The target was a DUF5329 domain-containing protein from Paracoccus, or possibly one domain of it: MSAMKPAALALLVALAHPAQAEAPPPVVAQEIEALLDSIESSGCRFNRNGTWYAAEKVRPHLQTKLDYIAKRGKLTSTEQFIDLAASKSSVSGKPYLIQCGSDPEQASRAWLLQKLKALRS

The starting binder was a nanobody of 117 residues: QVQLVESGGGLVQAGDSLRLSCAASGRTSDVFLMGWFRQAPGKERERVASINRITGKTDYADSVKGRFTISRDNAKRTLYLQMNTLKPEDTAVYYCAAKTLNGRLYWGQGTQVTVSS

Backbone model:
């Protein structure tokens, strides 16, 4: 607790860490969080590799992908996140699907882009 | 899931200023649009001002443009309406509103603003 490295800590923070190196831009982070929470509260089900999951299970799965992508400093837009994490399986190539209530199923990518458009309106 | 509590209403004279506050709590991360509405006696509720939480884009009813300013403090999760040059026609119950990405709309309980001539 002696703040044994206050100068070193301050120096590390000041020198090592433009937002682009470790975190997405703040507006992108806000957009992604809004999208993930809209998924969790949607009441929809999501298909990944042929299996349907409840929205509440999908939210933490996408959070794990977000954390991984952001840690590598590659995330510069919300659309990039949607494409990298929420559009299709990187292993099987199968698109992720969403189905809400009695509506027809659709690509999760399309659904998320519609929410992103609304968020920016 | 979202709770909105307005404050700052009261009785003022024409020409005075008043600032309304709306404290938001609960799960607000998917709220994208916040705003103020008002309802005068015998009239329908009307939109006064809105602000997009992400872009900061604002919109105002013609009757309040240049006199009212909507703003938001992200850290405090508080929406404000600064009302300048108040007129008797501004007398109404003022409501805070928040809209989520799934289309759900939340309302506060309202705060009375009365402008005497």
């Amino acid at each position: 607790m002696s703040a044994m490295k206050p100068a070193a800590l301050a120096l590390l923070v000041a020198l090592a860490h433009p937002a682009q190196a470790e975190a997405p831009p703040p507006v992108v982070a806000q957009e992604i969080e809004a999208l993930l929470d809209s998924i969790e509260s949607s009441g929809c089900r999501f298909n990944r590799n042929g299996t349907w999951y409840a929205a509440e299970k999908v939210r933490p799965h996408l959070q794990t992908k977000l954390d991984y992508i952001a840690k590598r400093g590659k995330l510069t837009s919300t659309e990039q996140f949607i494409d990298l994490a929420a559009s299709k399986s990187s292993v099987s190539g199968k698109p992720y699907l969403i189905q809400c209530g009695s509506d027809p199923e659709q690509a999760s990518r399309a659904w998320l882009l519609q929410k992103l458009k609304a968020l920016r309106s | 899931q979202v709770q909105l509590v307005e404050s700052g209403g009261g009785l003022v004279q024409a020409g005075d200023s008043l600032r309304l506050s709306c404290a938001a709590s609960g799960r607000t991360s998917d709220v994208f649009l916040m705003g103020w509405f008002r309802q005068a006696p015998g009239k329908e509720r009307e939109r006064v001002a809105s602000i997009n939480r992400i872009t900061g884009k604002t919109d105002y009813a013609d009757s309040v443009k240049g006199r009212f300013t909507i703003s938001r403090d992200n850290a405090k999760r508080t929406l404000y309406l600064q009302m300048n040059t108040l007129k008797p026609e501004d007398t109404a119950v003022y409501y805070c509103a928040a809209k989520t990405l799934n289309g759900r709309l939340y309302w506060g309980q309202g705060t009375q603003v009365t402008v005497s001539s």

Residues are numbered sequentially along each chain, not by an antibody scheme. All structures and outcomes here were computed, so they are plausible predictions that no experiment has verified.

The site covered two helical stretches of the target, Q30 to S41 and W111 to R120, along with the loop residues S42 and S121. At the start, the binder's CDR1 lay along the first stretch, near the acidic E33, D37 and E40, while its F32 reached the second. CDR2 met the target's Q30 and its chain end, L119 to S121. In CDR3, L101 and N102 spanned both stretches.

## Variant 1: S29Y

The binder's S29, in CDR1, rested against the target's E33 and hydrogen-bonded to D37. As far as binding the target goes, S29Y was predicted to be detrimental. The tyrosine lay against D37 and S41 without that hydrogen bond. The binder also lost the salt bridge from R27 to the target's E40 and some packing by D30 and F32, suggesting that the ring displaced the loop.

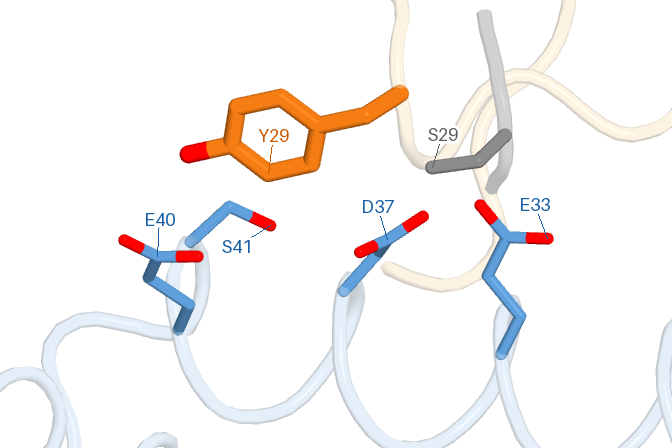
S29Y near the target's E33, D37, E40 and S41, with the old side chain gray, the new one orange and target residues blue. Dashes in these pictures mark polar contacts in a single prediction; only those that persist from model to model count as bonds in the text.

## Variant 2: R27Y

The binder's R27, also in CDR1, formed salt bridges with the target's D37 and E40. R27Y brought a predicted gain in affinity and became the best design so far. The tyrosine made no lasting contact, but the binder's S29 gained a backbone hydrogen bond to D37 and its N102 reached S42, while I54 left Q30. Exposed salt bridges often contribute little, and giving these up may have let the loop settle better.

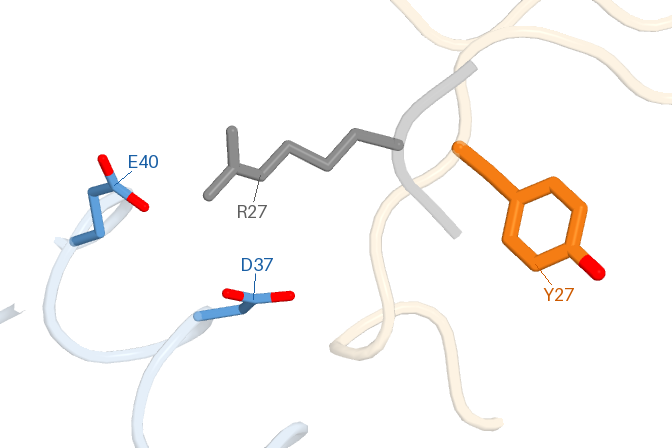
R27Y beside the target's D37 and E40.

## Variant 3: S29A and K57R

The binder's S29 hydrogen-bonded to the target's D37 and the backbone of E33, while K57, in CDR2, only grazed S121. Together, S29A and K57R improved predicted binding, and both were carried forward. Alanine kept the packing on E33 and the backbone bond to D37, and the binder's D30 gained contact with A34. R57 still only grazed S121. The serine hydroxyl seemed dispensable, though neither substitution could be credited alone.

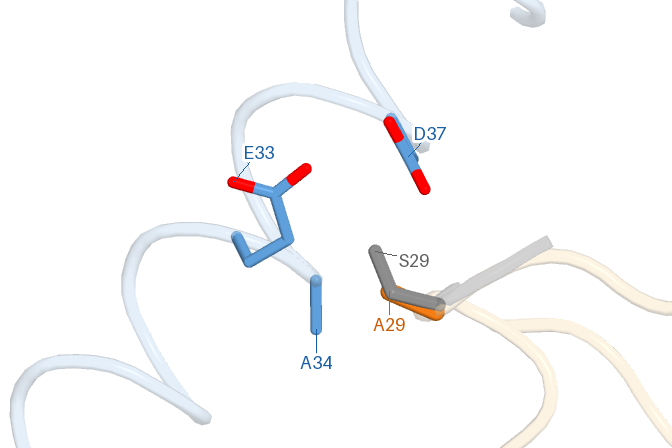
S29A with the target's E33, A34 and D37.

## Variant 4: N102P

The binder's N102 hydrogen-bonded to the target's S41, K115 and the backbone of S38. For binding, N102P was predicted to be highly detrimental. Proline touched S38 and S42 but made none of those bonds. It has no hydrogen-bond donor and restricts the backbone, so it probably cost CDR3 a polar anchor.

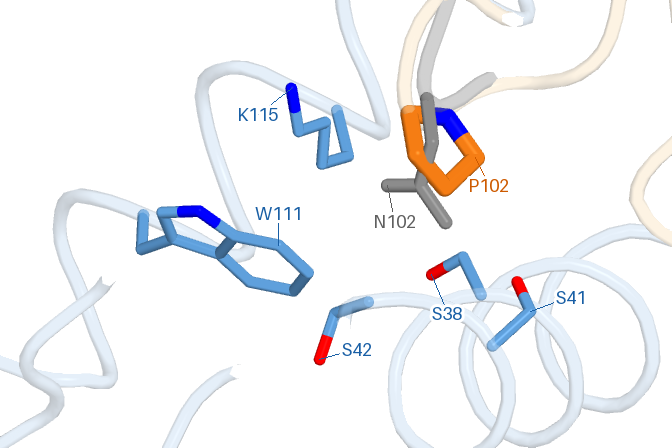
N102P among the target's S38, S41, S42, W111 and K115.

## Variant 5: A29R

The binder's A29 sat against the target's E33, its backbone bonded to D37. A29R produced a large loss in predicted affinity. Arginine formed salt bridges with D37 and E40, but came near the target's positively charged R59 and gave up the backbone bond. The binder's D30 also left A34 and S38. As with tyrosine, a large side chain here seemed to disrupt the close fit.

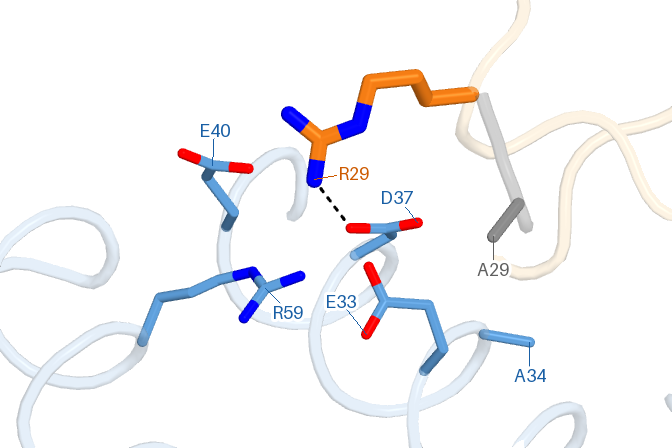
A29R with the target's E33, A34, D37, E40 and R59.

## Variant 6: A29T, N52K and L101Q

Besides A29, on the target's E33 and D37, this variant changed two other binder residues. N52, in CDR2, hydrogen-bonded to the backbone of L119 and S121. L101 nestled among A34, S38, K115, A118 and L119, its backbone bonded to K115. The substitutions greatly weakened modelled binding, and no reliable bound arrangement emerged. Polar glutamine in a largely nonpolar patch was one plausible cause, but the others could not be excluded.

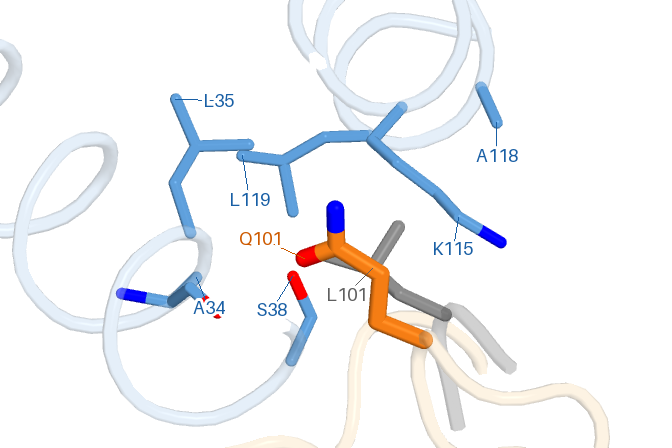
L101Q, overlaid on the earlier design's pose, with the target's A34, L35, S38, K115, A118 and L119.

## Variant 7: D30F

The binder's D30 touched the target's A34, D37 and S38 and hydrogen-bonded to S41, although its negative charge lay close to that of D37. D30F was predicted to be very harmful to binding. Phenylalanine touched D37 and S41 without the hydrogen bond, while the binder's A29 lost its bond to D37 and F32 left A118. The ring's bulk probably outweighed any relief from charge repulsion.

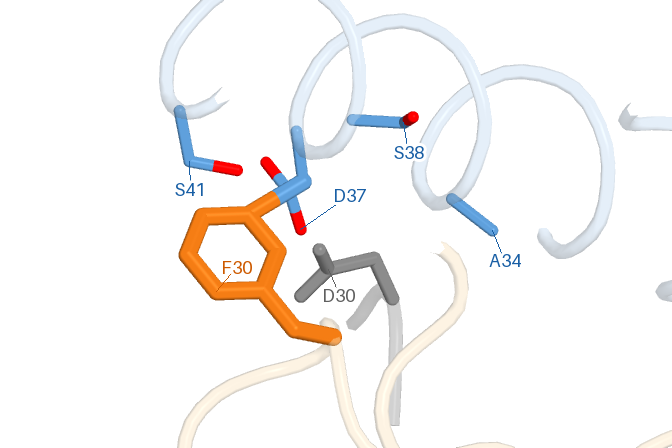
D30F against the target's A34, D37, S38 and S41.

## Variant 8: I54V

The binder's I54, in CDR2, leaned on the target's L119. I54V left predicted affinity about level, and isoleucine was retained. Valine touched both Q30 and L119, and the binder's A29 picked up A34. A slightly smaller hydrophobic residue apparently served equally well.

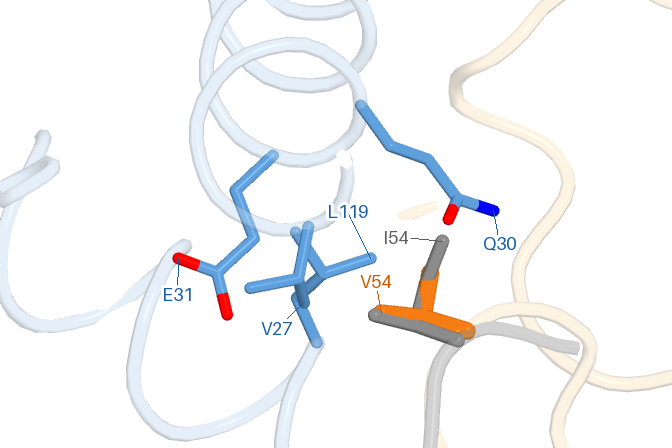
I54V near the target's V27, Q30, E31 and L119.

## Variant 9: I54D

The same nonpolar contact with the target's L119 was next changed by I54D. This sharply weakened predicted binding, leaving the binder without a dependable placement. Aspartate is a poor partner for leucine, and its charge may also have been repelled by the target's nearby E31.

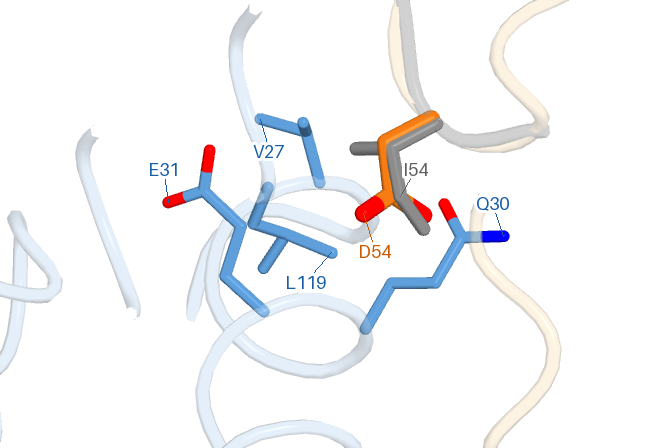
I54D, overlaid on the earlier design's pose, near the target's V27, Q30, E31 and L119.

## Variant 10: D30E, L101P and N102S

The binder's D30 and N102 both hydrogen-bonded to the target's S41, and L101 packed between the helical stretches. For binding, this combination was computed to be strongly detrimental, with no convincing complex. It changed both CDR3 anchors at once, and proline could have distorted that loop, but the individual effects were unresolved.

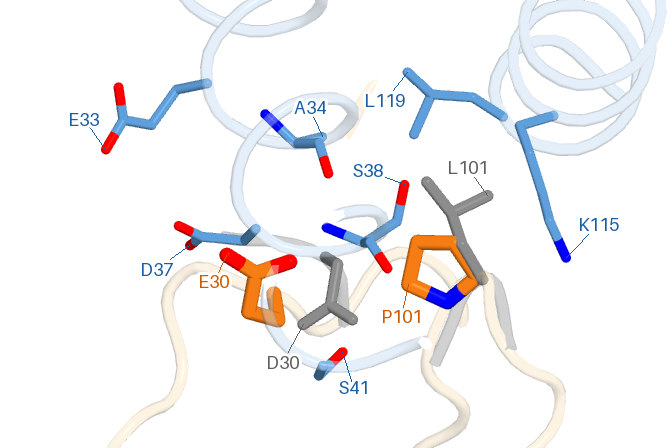
L101P and D30E, overlaid on the earlier design's pose, with the target's E33, A34, D37, S38, S41, K115 and L119.

## Variant 11: I54M

The binder's I54 still touched only the target's L119. I54M gave a predicted affinity gain and joined the best design so far. Methionine kept L119 and reached Q30 and E31, while the binder's A29 gained A34. Valine had made all these contacts except E31, so the longer reach of this flexible, nonpolar side chain was the likeliest advantage.

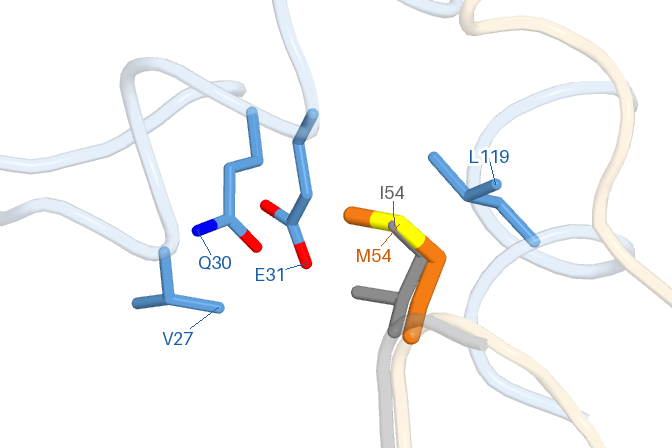
I54M with the target's V27, Q30, E31 and L119.

## Variant 12: D30V and N52R

The binder's D30 hydrogen-bonded to the target's S41, and N52 to the backbone of L119 and S121. D30V with N52R severely weakened predicted binding. Valine touched D37 and S38, and arginine bonded to S121 but not L119. The binder's A29 lost A34 and its bond to D37, and M54 left Q30. Either substitution might have shifted the fit.

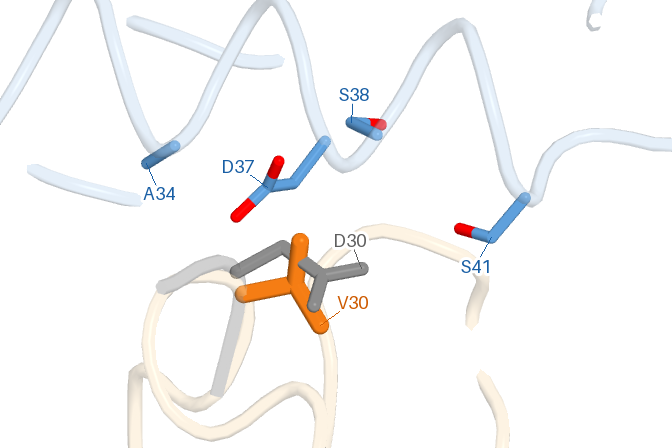
D30V beside the target's A34, D37, S38 and S41.

## Variant 13: A29S and D30W

The binder's A29 lay on the target's E33 and A34, with D30 alongside on A34, D37, S38 and S41. This pair was predicted to be very unfavorable for binding. Serine hydrogen-bonded to D37, but the backbone bond was gone, and tryptophan touched only S38 and S41. Given the D30F result, tryptophan's bulk was the stronger suspect.

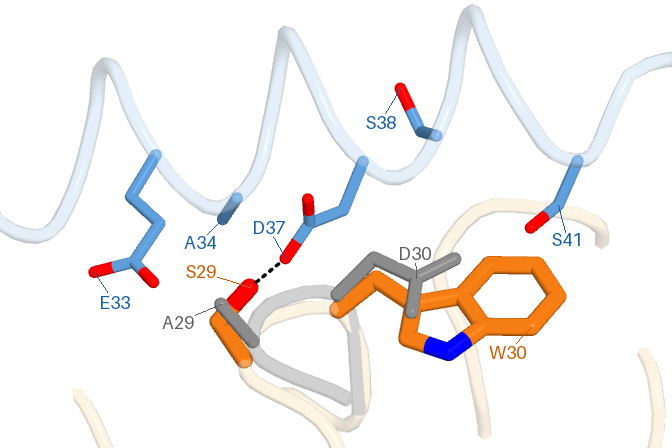
D30W and A29S with the target's E33, A34, D37, S38 and S41.

## Variant 14: N52D and L101Y

The binder's N52 bonded to the backbone at the target's chain end, and L101 occupied the patch around A34, A118 and L119. The variant showed a large predicted affinity loss and could not be placed reliably. Aspartate cannot donate hydrogen bonds as asparagine does, and tyrosine may have been too large. Either could explain the result.

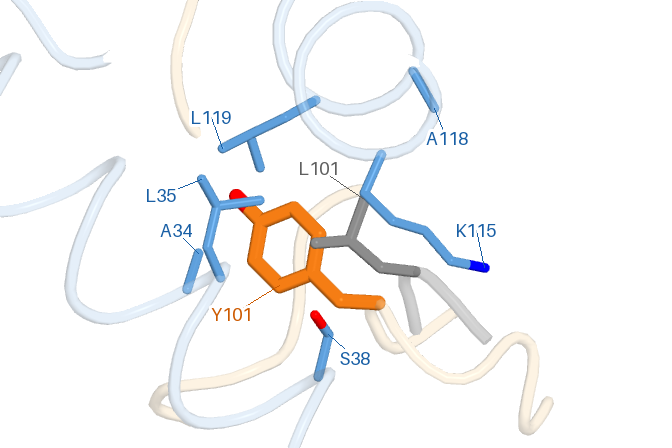
L101Y, overlaid on the earlier design's pose, among the target's A34, L35, S38, K115, A118 and L119.

## Variant 15: D30S, F32Y and T100D

The binder's D30 still sat near the target's like-charged D37, F32 rested on A118 and L119, and T100, in CDR3, had no persistent contact. These substitutions improved predicted binding, and all three were kept. Serine touched D37 and S38, shedding the repulsion but also the A34 contact and the bond to S41. Tyrosine preserved the aromatic packing, D100 stayed clear of the target, and the binder's R104 gained a hydrogen bond to the backbone of S41. Removing charge without adding bulk may have helped, though no substitution was tested alone.

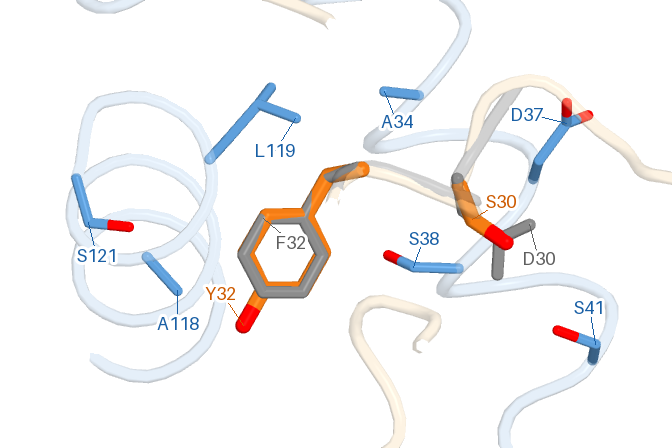
D30S and F32Y with the target's A34, D37, S38, S41, A118, L119 and S121.

## Variant 16: S30K and L101F

The binder's S30 touched the target's D37 and S38, and L101 still bridged the helical stretches. For binding, S30K with L101F was predicted to be highly detrimental, and no trustworthy arrangement was found. Lysine might have paired with D37, but both replacements added bulk and may have crowded the interface.

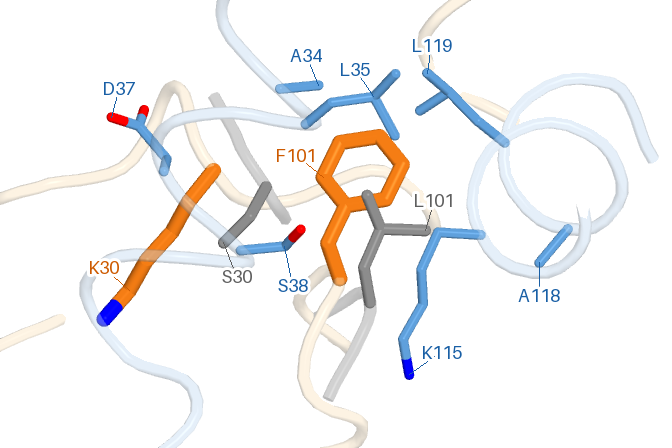
L101F and S30K, overlaid on the earlier design's pose, with the target's A34, L35, D37, S38, K115, A118 and L119.

## Variant 17: Y32F, N52L and T55I

The binder's Y32 covered the target's A118 and L119. N52 and T55 both hydrogen-bonded to the backbone of S121, with N52 also bonding to L119 and T55 touching R120. Predicted affinity fell steeply. F32 kept only L119, leucine touched S121, and isoleucine just brushed it. Since earlier designs had tolerated F32, the lost CDR2 hydrogen bonds were the likelier cause.

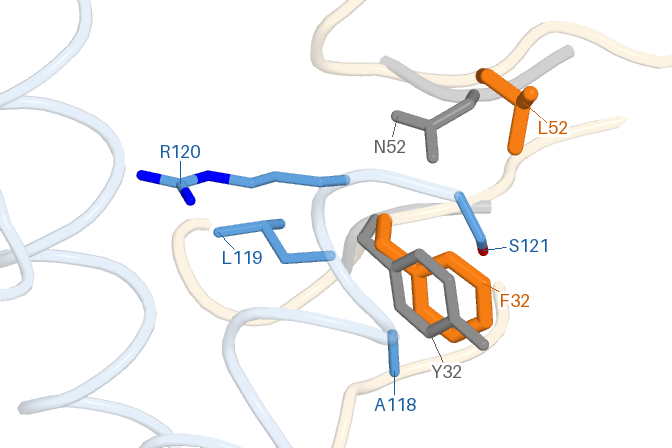
Y32F and N52L near the target's A118, L119, R120 and S121.

## Variant 18: T28Y and Y32I

The binder's T28, in CDR1, touched the target's D37, while Y32 lay on A118 and L119. The pair greatly weakened modelled binding. Y28 scarcely met D37, and I32 lost A118. The binder's Y27 now touched D37, E40 and S41, but A29 left A34 and T55 lost its bond to S121. CDR1 had probably rearranged, through either substitution or both.

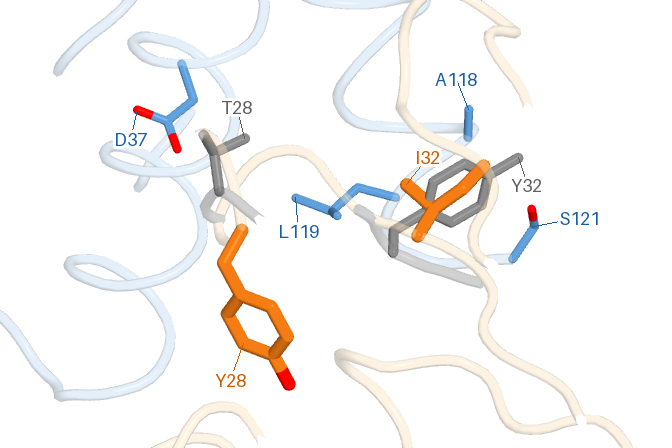
Y32I and T28Y with the target's D37, A118, L119 and S121.

## The resulting design

Variant 15 was the best overall, carrying R27Y, S29A, D30S, F32Y, I54M, K57R and T100D: QVQLVESGGGLVQAGDSLRLSCAASGYTASVYLMGWFRQAPGKERERVASINRMTGRTDYADSVKGRFTISRDNAKRTLYLQMNTLKPEDTAVYYCAAKDLNGRLYWGQGTQVTVSS

It was predicted to bind far better than the starting nanobody, with a confidently modelled interface. In it, the binder's R57 also hydrogen-bonded to the backbone of the target's R120 and S121.

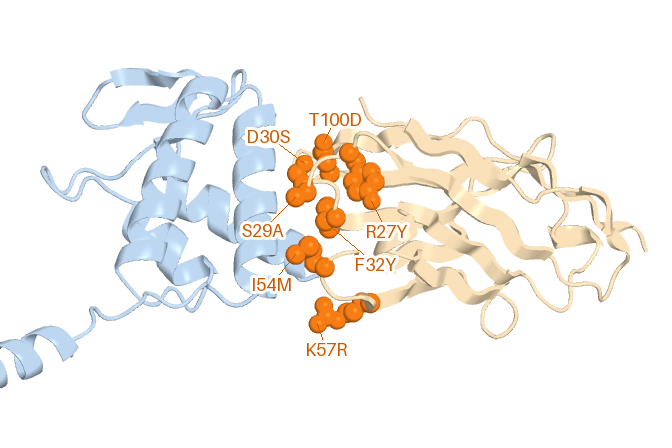
The whole final complex, with the target pale blue, the binder pale orange and side chains that differ from the start as orange spheres.

## What this target wants

Along the target's E33 to S38, the predictions favored small, uncharged residues at binder positions 29 and 30, ending with alanine and serine. Bulky residues there fared poorly, and salt bridges to the target's D37 and E40 were not needed from position 27 or 29.

Around the target's L119, they favored nonpolar packing: an aromatic ring at binder position 32, methionine rather than aspartate at 54, and leucine at 101. They also favored keeping the binder's hydrogen-bonding residues, N52 and T55 at the target's chain end and N102 at S38 and S41, where proline was costly. Every variant that replaced N52, T55 or L101 was predicted to bind much worse, but each carried other substitutions, so the case for those residues was suggestive rather than isolated.